# Mutating a minibinder against a probable chorismate pyruvate-lyase

The target is a probable chorismate pyruvate-lyase from Piscirickettsiaceae.

Target sequence: MLKPSRTHLTLRHEPHWIPAGLIHRLKSPRQLHDWLLDSSSLTAKIRIGCPEMDVRILSETYEKPLISEAHHLKIPLSQKTWIRCVFLMCNGQPIVYARTVIPYWKTGNPWYALKHLGNRPLGEVLFQLPNLKRTPFQITQTHAQNWPHLDLEDSKQIKTFARKSTFIQGKYPLLLTEAFIESSL

Starting binder sequence: MDIRDLIYELMELRSKHKFKATDEVKEKARKIRKYIFENYDIFSEDNDQIRMYLSIVLEILAE

Backbone model:
């Protein structure tokens, strides 16, 4: 019987992230720059142009983070985190893929209240919090299929442009990644 | 030797040292940096993931 390889450690392709100040290095459309750099609620901004915006849950699970996420959060690769992946939908079209990673998912973590989030957009709950602390954005571009749990039926290669940052309550981080889908632009 | 295995080993070593930038962690990171520069064209479009690994290594070395 062959020795098992590292099959239980799956290393997904991850893109290189750069500081938001280097946005000119992305091949993104110019109209997207304001969206990528705006630190206000993305959900609220979308609802201005699309009041019927809706959430489609792709996955909500307790699973291992990506390598870049574990590095950023300073947790072991083997440590499971609460991970929520959704589409923000407008007129039946996915416009944003959003991935939330929360370590220490248990009573005592103030983010644990998000277990009751349901179909509500995270931004509607998150930006109601007083004194919300957020790290500077990092940005990237990559193909849509590289985002975990993303389920686009279009077999064509679709480009995305993404930002990530961490919200902090006390010692408890929430890492948020938001990828804009080029075909929806 | 696979770069993914080297990065996995570095991340496990970081965890063992409670994410402190000890001399042992930095020495491992320097060896991986050397391996990356010796074996990959970091400017190639095809090596975006290698650049991601390199950024992790460089961030550890800057701690």

All structures and changes in binding described here come from prediction, not measurement.

Trial 1. The starting binder, our first template, receives I7->S, M11->Q and S55->H, which are predicted to be strongly damaging. Binder M11 in helix 1 rests against target A70, H71 and L77. Glutamine keeps the L77 contact but trades the others for hydrogen bonds to the target backbone at A70 and I75. Binder H55 meets target H16, which binder M52 leaves. Lost hydrophobic packing may outweigh the new bonds, and the template is kept.

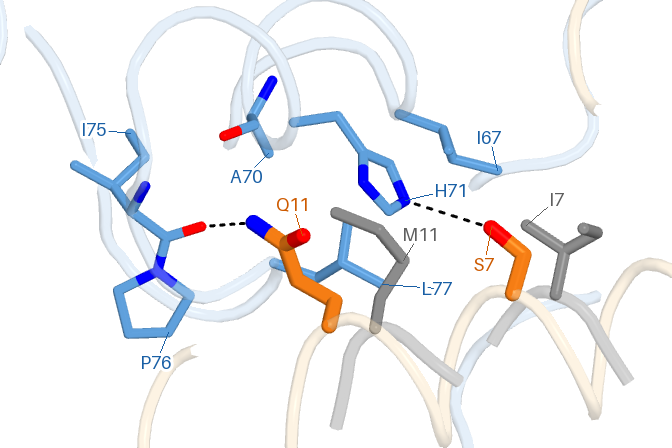
M11->Q and I7->S with target I67, A70, H71, I75 and L77; old side chains are gray, new ones orange and target residues blue. Only one of the repeated predictions is pictured each time, with dashes for its possible hydrogen bonds; some don't hold up in repeat predictions, and the text doesn't count them.

Trial 2. D48->E with E63->N is predicted to be damaging. The longer side chain at 48 keeps its contacts with target P15 and H16 and adds a hydrogen bond to H13. However, binder E45 loses its salt bridge to target K27, and binder I60 leaves target H71. Asparagine at 63 also removes a negative charge near target K74, another possible cost. Neither mutation is retained.

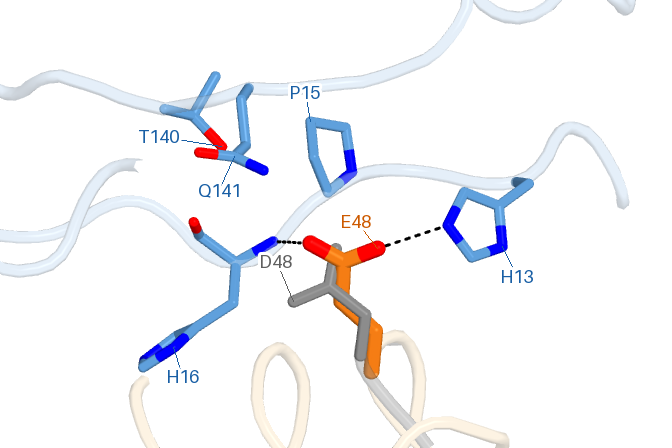
D48->E beside target H13, P15 and H16.

Trial 3. Severe damage is predicted for I7->P and M52->E, so both are dropped. The variant cannot be placed reliably on the target, leaving its contacts unknown. Proline could disrupt helix 1, while glutamate would put a charge where binder M52 lies against target E14, P15 and H16. Either could be responsible.

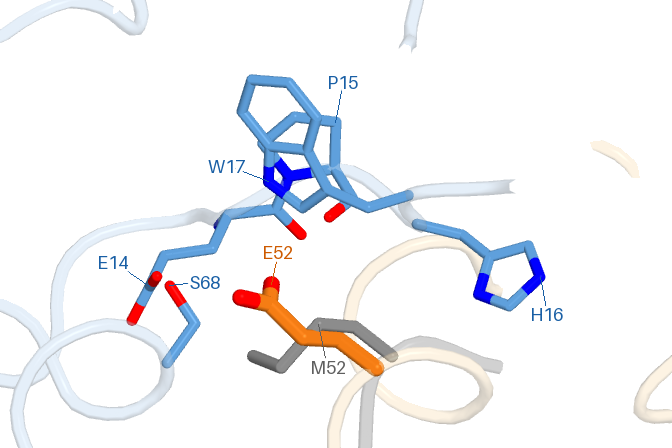
M52->E overlaid on the template's pose, with target E14, P15, H16, W17 and S68.

Trial 4. Combining R4->Y, Q49->D and M52->Y is predicted to be highly damaging. Aspartate at 49 holds target H13 but loses glutamine's hydrogen bond to the E14 backbone. Tyrosine at 52 leaves target E14 and P15 to lie against H16, W17 and S68. The binder shifts, and its R51 separates from target H16. The ring may be too bulky for the original fit, and the template stands.

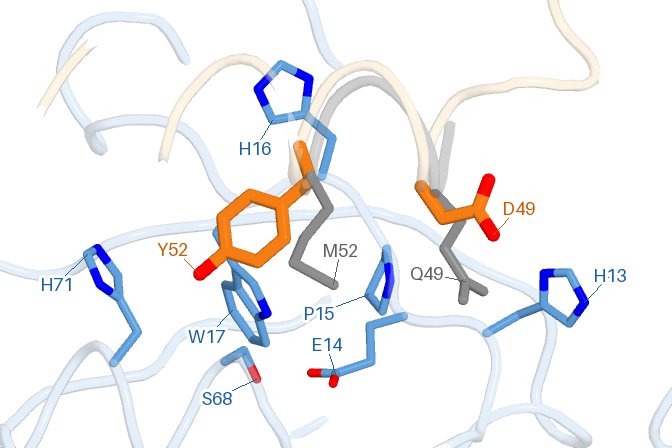
M52->Y and Q49->D with target H13 through W17, S68 and H71.

Trial 5. Y8->V and S15->T are predicted to be advantageous. Tyrosine at 8 reaches target R6, L9 and L77, whereas valine meets only L77. Threonine at 15 sits against target P76 as serine does, and its extra methyl group may suit the nonpolar proline ring. The contacts do not clearly explain the gain or show which mutation supplies it. Both enter the new template.

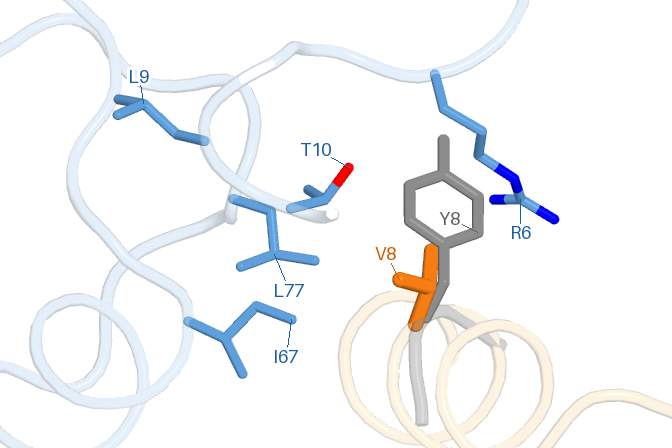
Y8->V with target R6, L9, T10, I67 and L77.

Trial 6. On its own, M11->L is predicted to be tolerated, with little change in binding. Leucine stays against target H71 and L77 but no longer reaches A70. This suggests that the A70 contact is dispensable when a similar hydrophobic side chain fills the site. The template keeps methionine.

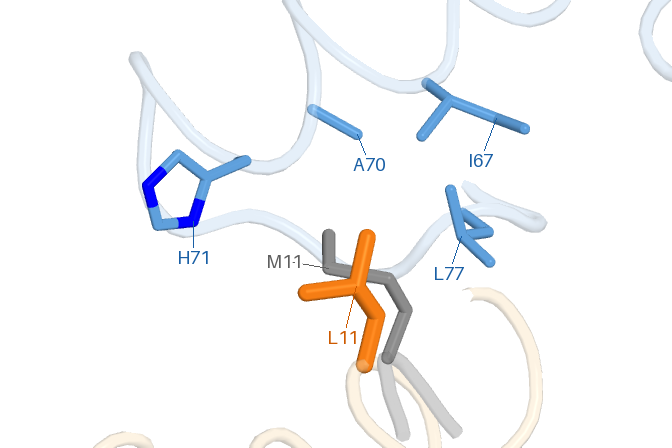
M11->L among target I67, A70, H71 and L77.

Trial 7. The set I7->L, E45->A and I56->A is predicted to be damaging. Binder positions 7 and 45 lose what are, in this template, only glancing contacts with target I67 and K27. Alanine at 56 still meets target H71, but probably covers less of the ring than isoleucine. A new hydrogen bond from binder R14 to that histidine does not rescue the variant, which is set aside.

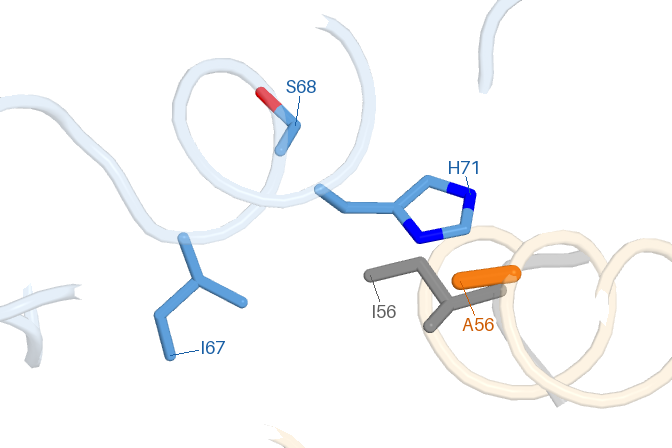
I56->A near target I67, S68 and H71.

Trial 8. Together, M11->W, R14->L and D48->W are predicted to be severely damaging and are discarded. No dependable model of the complex emerges. In the template, binder M11 fits against target A70, H71 and L77, and binder D48 bonds to the backbone of target H16. Tryptophan might crowd either site, outweighing any relief from removing binder R14's charge near target K74.

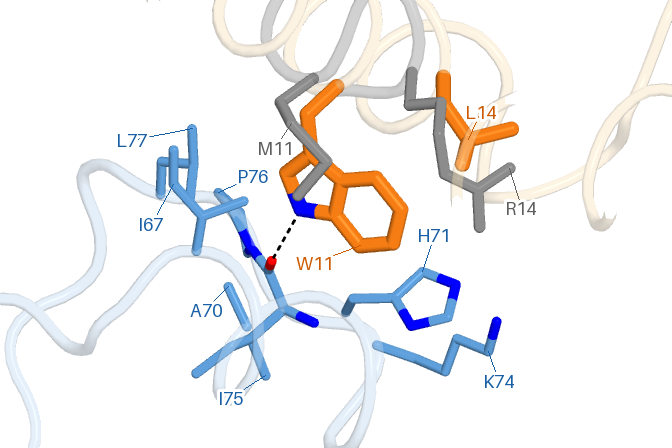
M11->W and R14->L with target A70, H71, K74 and L77.

Trial 9. The prediction for R4->W, I56->V and E59->A is damaging. Binder R4 lies against target T10 and L11 and hydrogen-bonds to the T10 backbone, while tryptophan only grazes target K3 and I67. Valine at 56 still meets target H71, but that histidine loses its hydrogen bond from binder E59 and its packing with binder I60. The missing polar contacts are a plausible cause, and the template is unchanged.

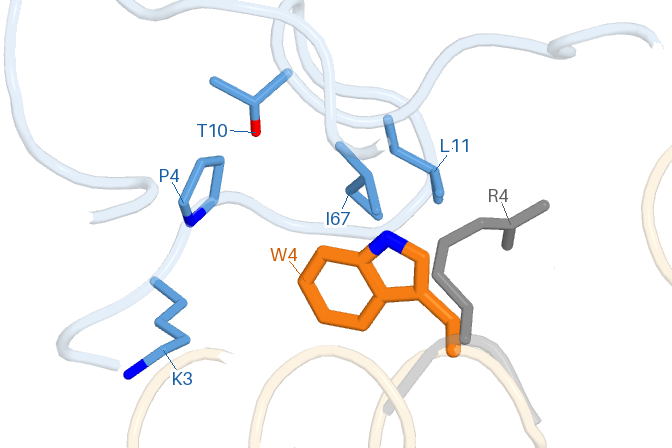
R4->W with target K3, P4, T10, L11 and I67.

Trial 10. The single mutation D48->G is predicted to be damaging. Aspartate nestles against target P15 and H16 and hydrogen-bonds to the H16 backbone; glycine merely brushes E14 and H16. The loss probably reflects those missing interactions, perhaps compounded by glycine loosening helix 3. Aspartate stays.

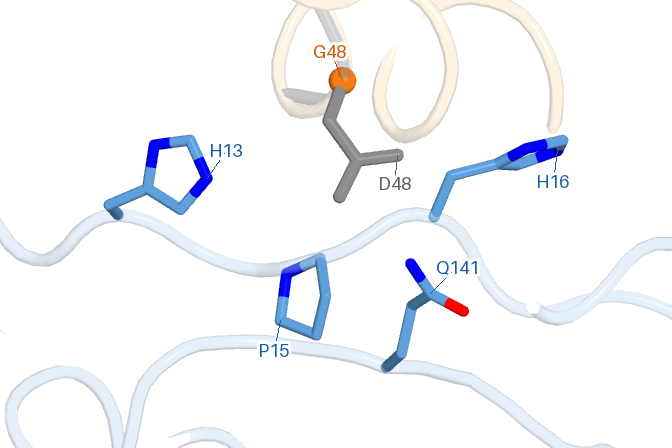
D48->G beside target H13, P15, H16 and Q141.

Trial 11. R14->Y alone is predicted to be damaging. It removes a positive charge close to target K74, which might seem helpful, but tyrosine makes little contact with H71 or K74. Meanwhile, binder M11 leaves target A70, and binder E59 touches target H71 without its hydrogen bond. These neighboring changes may cost more than the repulsion does, and arginine is retained.

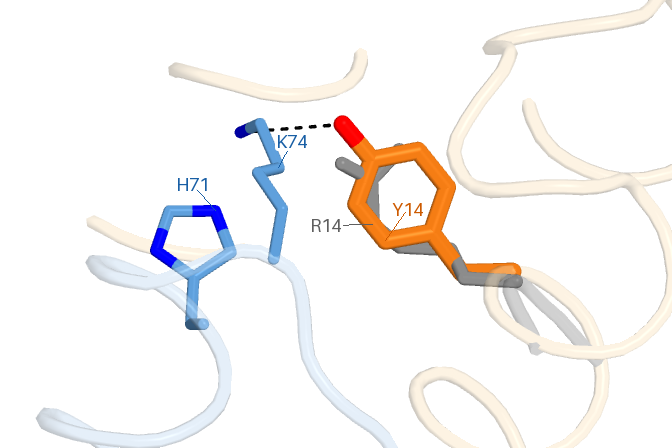
R14->Y near target H71 and K74.

Trial 12. L6->Q, E12->N and E59->D are predicted to be advantageous. Binder position 6 makes no lasting target contact, and N12 only skims target L77. Aspartate at 59 preserves the hydrogen bond to target H71 and also packs against it, although binder I60 loses contact there. The shorter acid may fit the histidine more snugly, but its contribution is not isolated. This variant becomes the template.

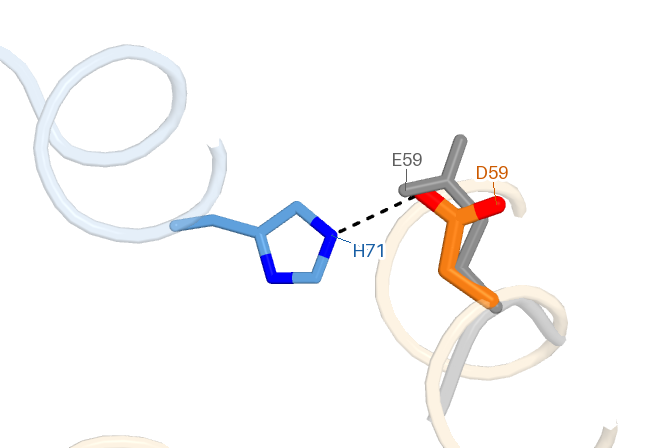
E59->D beside target H71.

Trial 13. Pairing V8->N with F19->M is predicted to be strongly damaging. Asparagine at 8 gives up valine's close contact with target L77. Methionine in the binder's loop still reaches target K74, I75 and P76, but lacks phenylalanine's broad, rigid face. Either change could weaken hydrophobic packing along this target loop, and neither is carried forward.

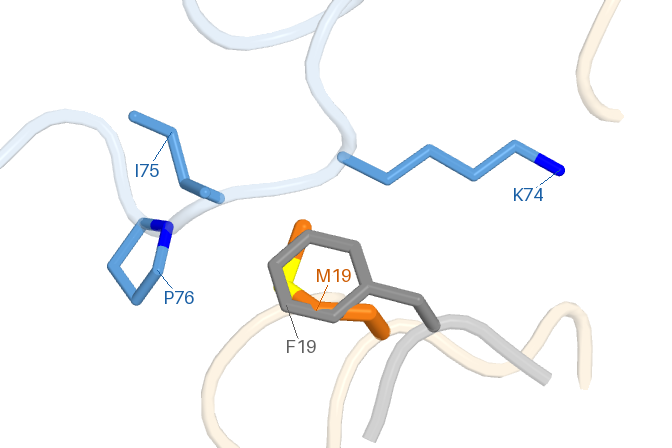
F19->M with target K74, I75 and P76.

Trial 14. A damaging effect is predicted for V8->Y, Q49->N and M52->L. Tyrosine at 8 keeps the contact with target L77. The shorter amide at 49 still touches target H13 but loses the hydrogen bonds to it and to the E14 backbone. Leucine at 52 retains target E14 while exchanging P15 and H16 for S68. The reach of glutamine and methionine may therefore matter, and the template is left as it is.

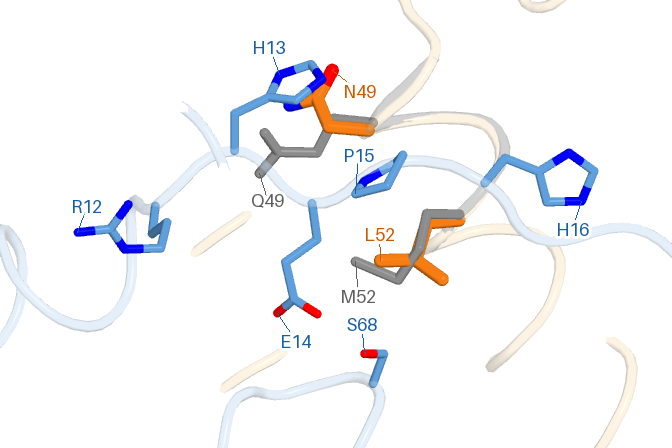
M52->L and Q49->N with target R12 through H16 and S68.

Trial 15. M11->L, repeated on the current template, is predicted to be tolerated. Leucine again keeps target H71 and L77 and loses A70. Binder I60 regains its packing against target H71 as binder D59 loses its own, possibly an even exchange. With no clear gain, methionine remains.

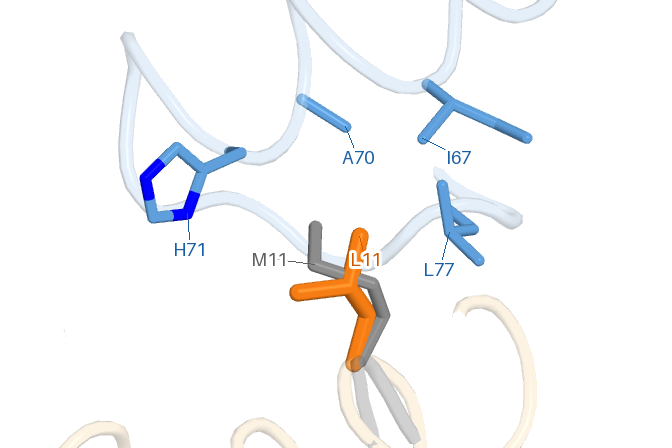
M11->L with target I67, A70, H71 and L77.

Trial 16. F43->E is predicted to be advantageous and is adopted. Neither side chain at this binder loop position makes lasting contact with the target, so the contacts do not explain the benefit. Glutamate might suit a loop facing water better than phenylalanine, but that is conjecture.

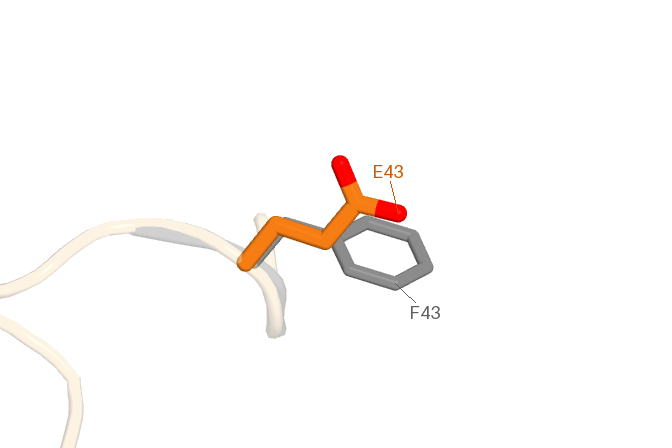
F43->E, with no target residue near enough to be drawn.

The best design overall carries L6->Q, Y8->V, E12->N, S15->T, F43->E and E59->D. It is predicted to bind far better than the starting binder, and its interface is modelled with confidence.

Final binder sequence: MDIRDQIVELMNLRTKHKFKATDEVKEKARKIRKYIFENYDIESEDNDQIRMYLSIVLDILAE

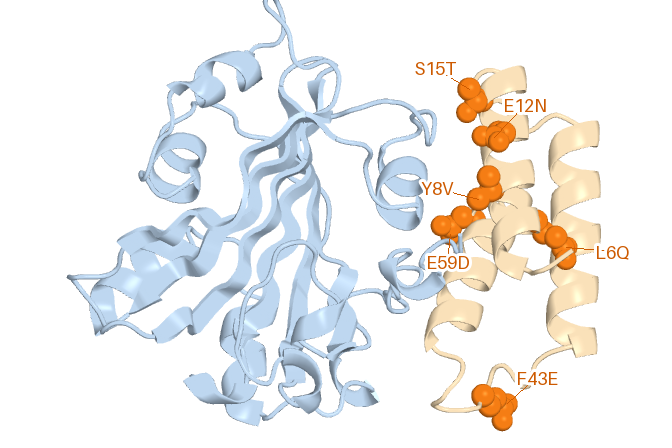
The final complex, with the target pale blue, the binder pale orange and side chains that differ from the start as orange spheres.

For this target, the predictions favor largely nonpolar contacts along its stretch from A70 to L77. The binder supplies valine at 8, methionine or leucine at 11, threonine at 15 and phenylalanine at 19. Target H71 appears best served by isoleucine at binder position 56 and a hydrogen-bonding acid at 59, aspartate in the best design. Along the target's H13 to H16 loop, the favored binder residues are D48 and Q49 for hydrogen bonds, with R51 and a flexible M52 for packing. Binder E45 and E63 add modelled salt bridges to target K27 and K74, and glutamate is preferred to phenylalanine at 43, outside the interface.

The predictions argue directly against glycine at binder position 48 and tyrosine at 14. Less certainly, because these mutations come in combinations, they disfavor proline in helix 1, polar amides at 8 or 11, shorter side chains at 49 or 56, alanine at 59, an acid at 52, and large aromatic rings at 4, 11, 48 or 52.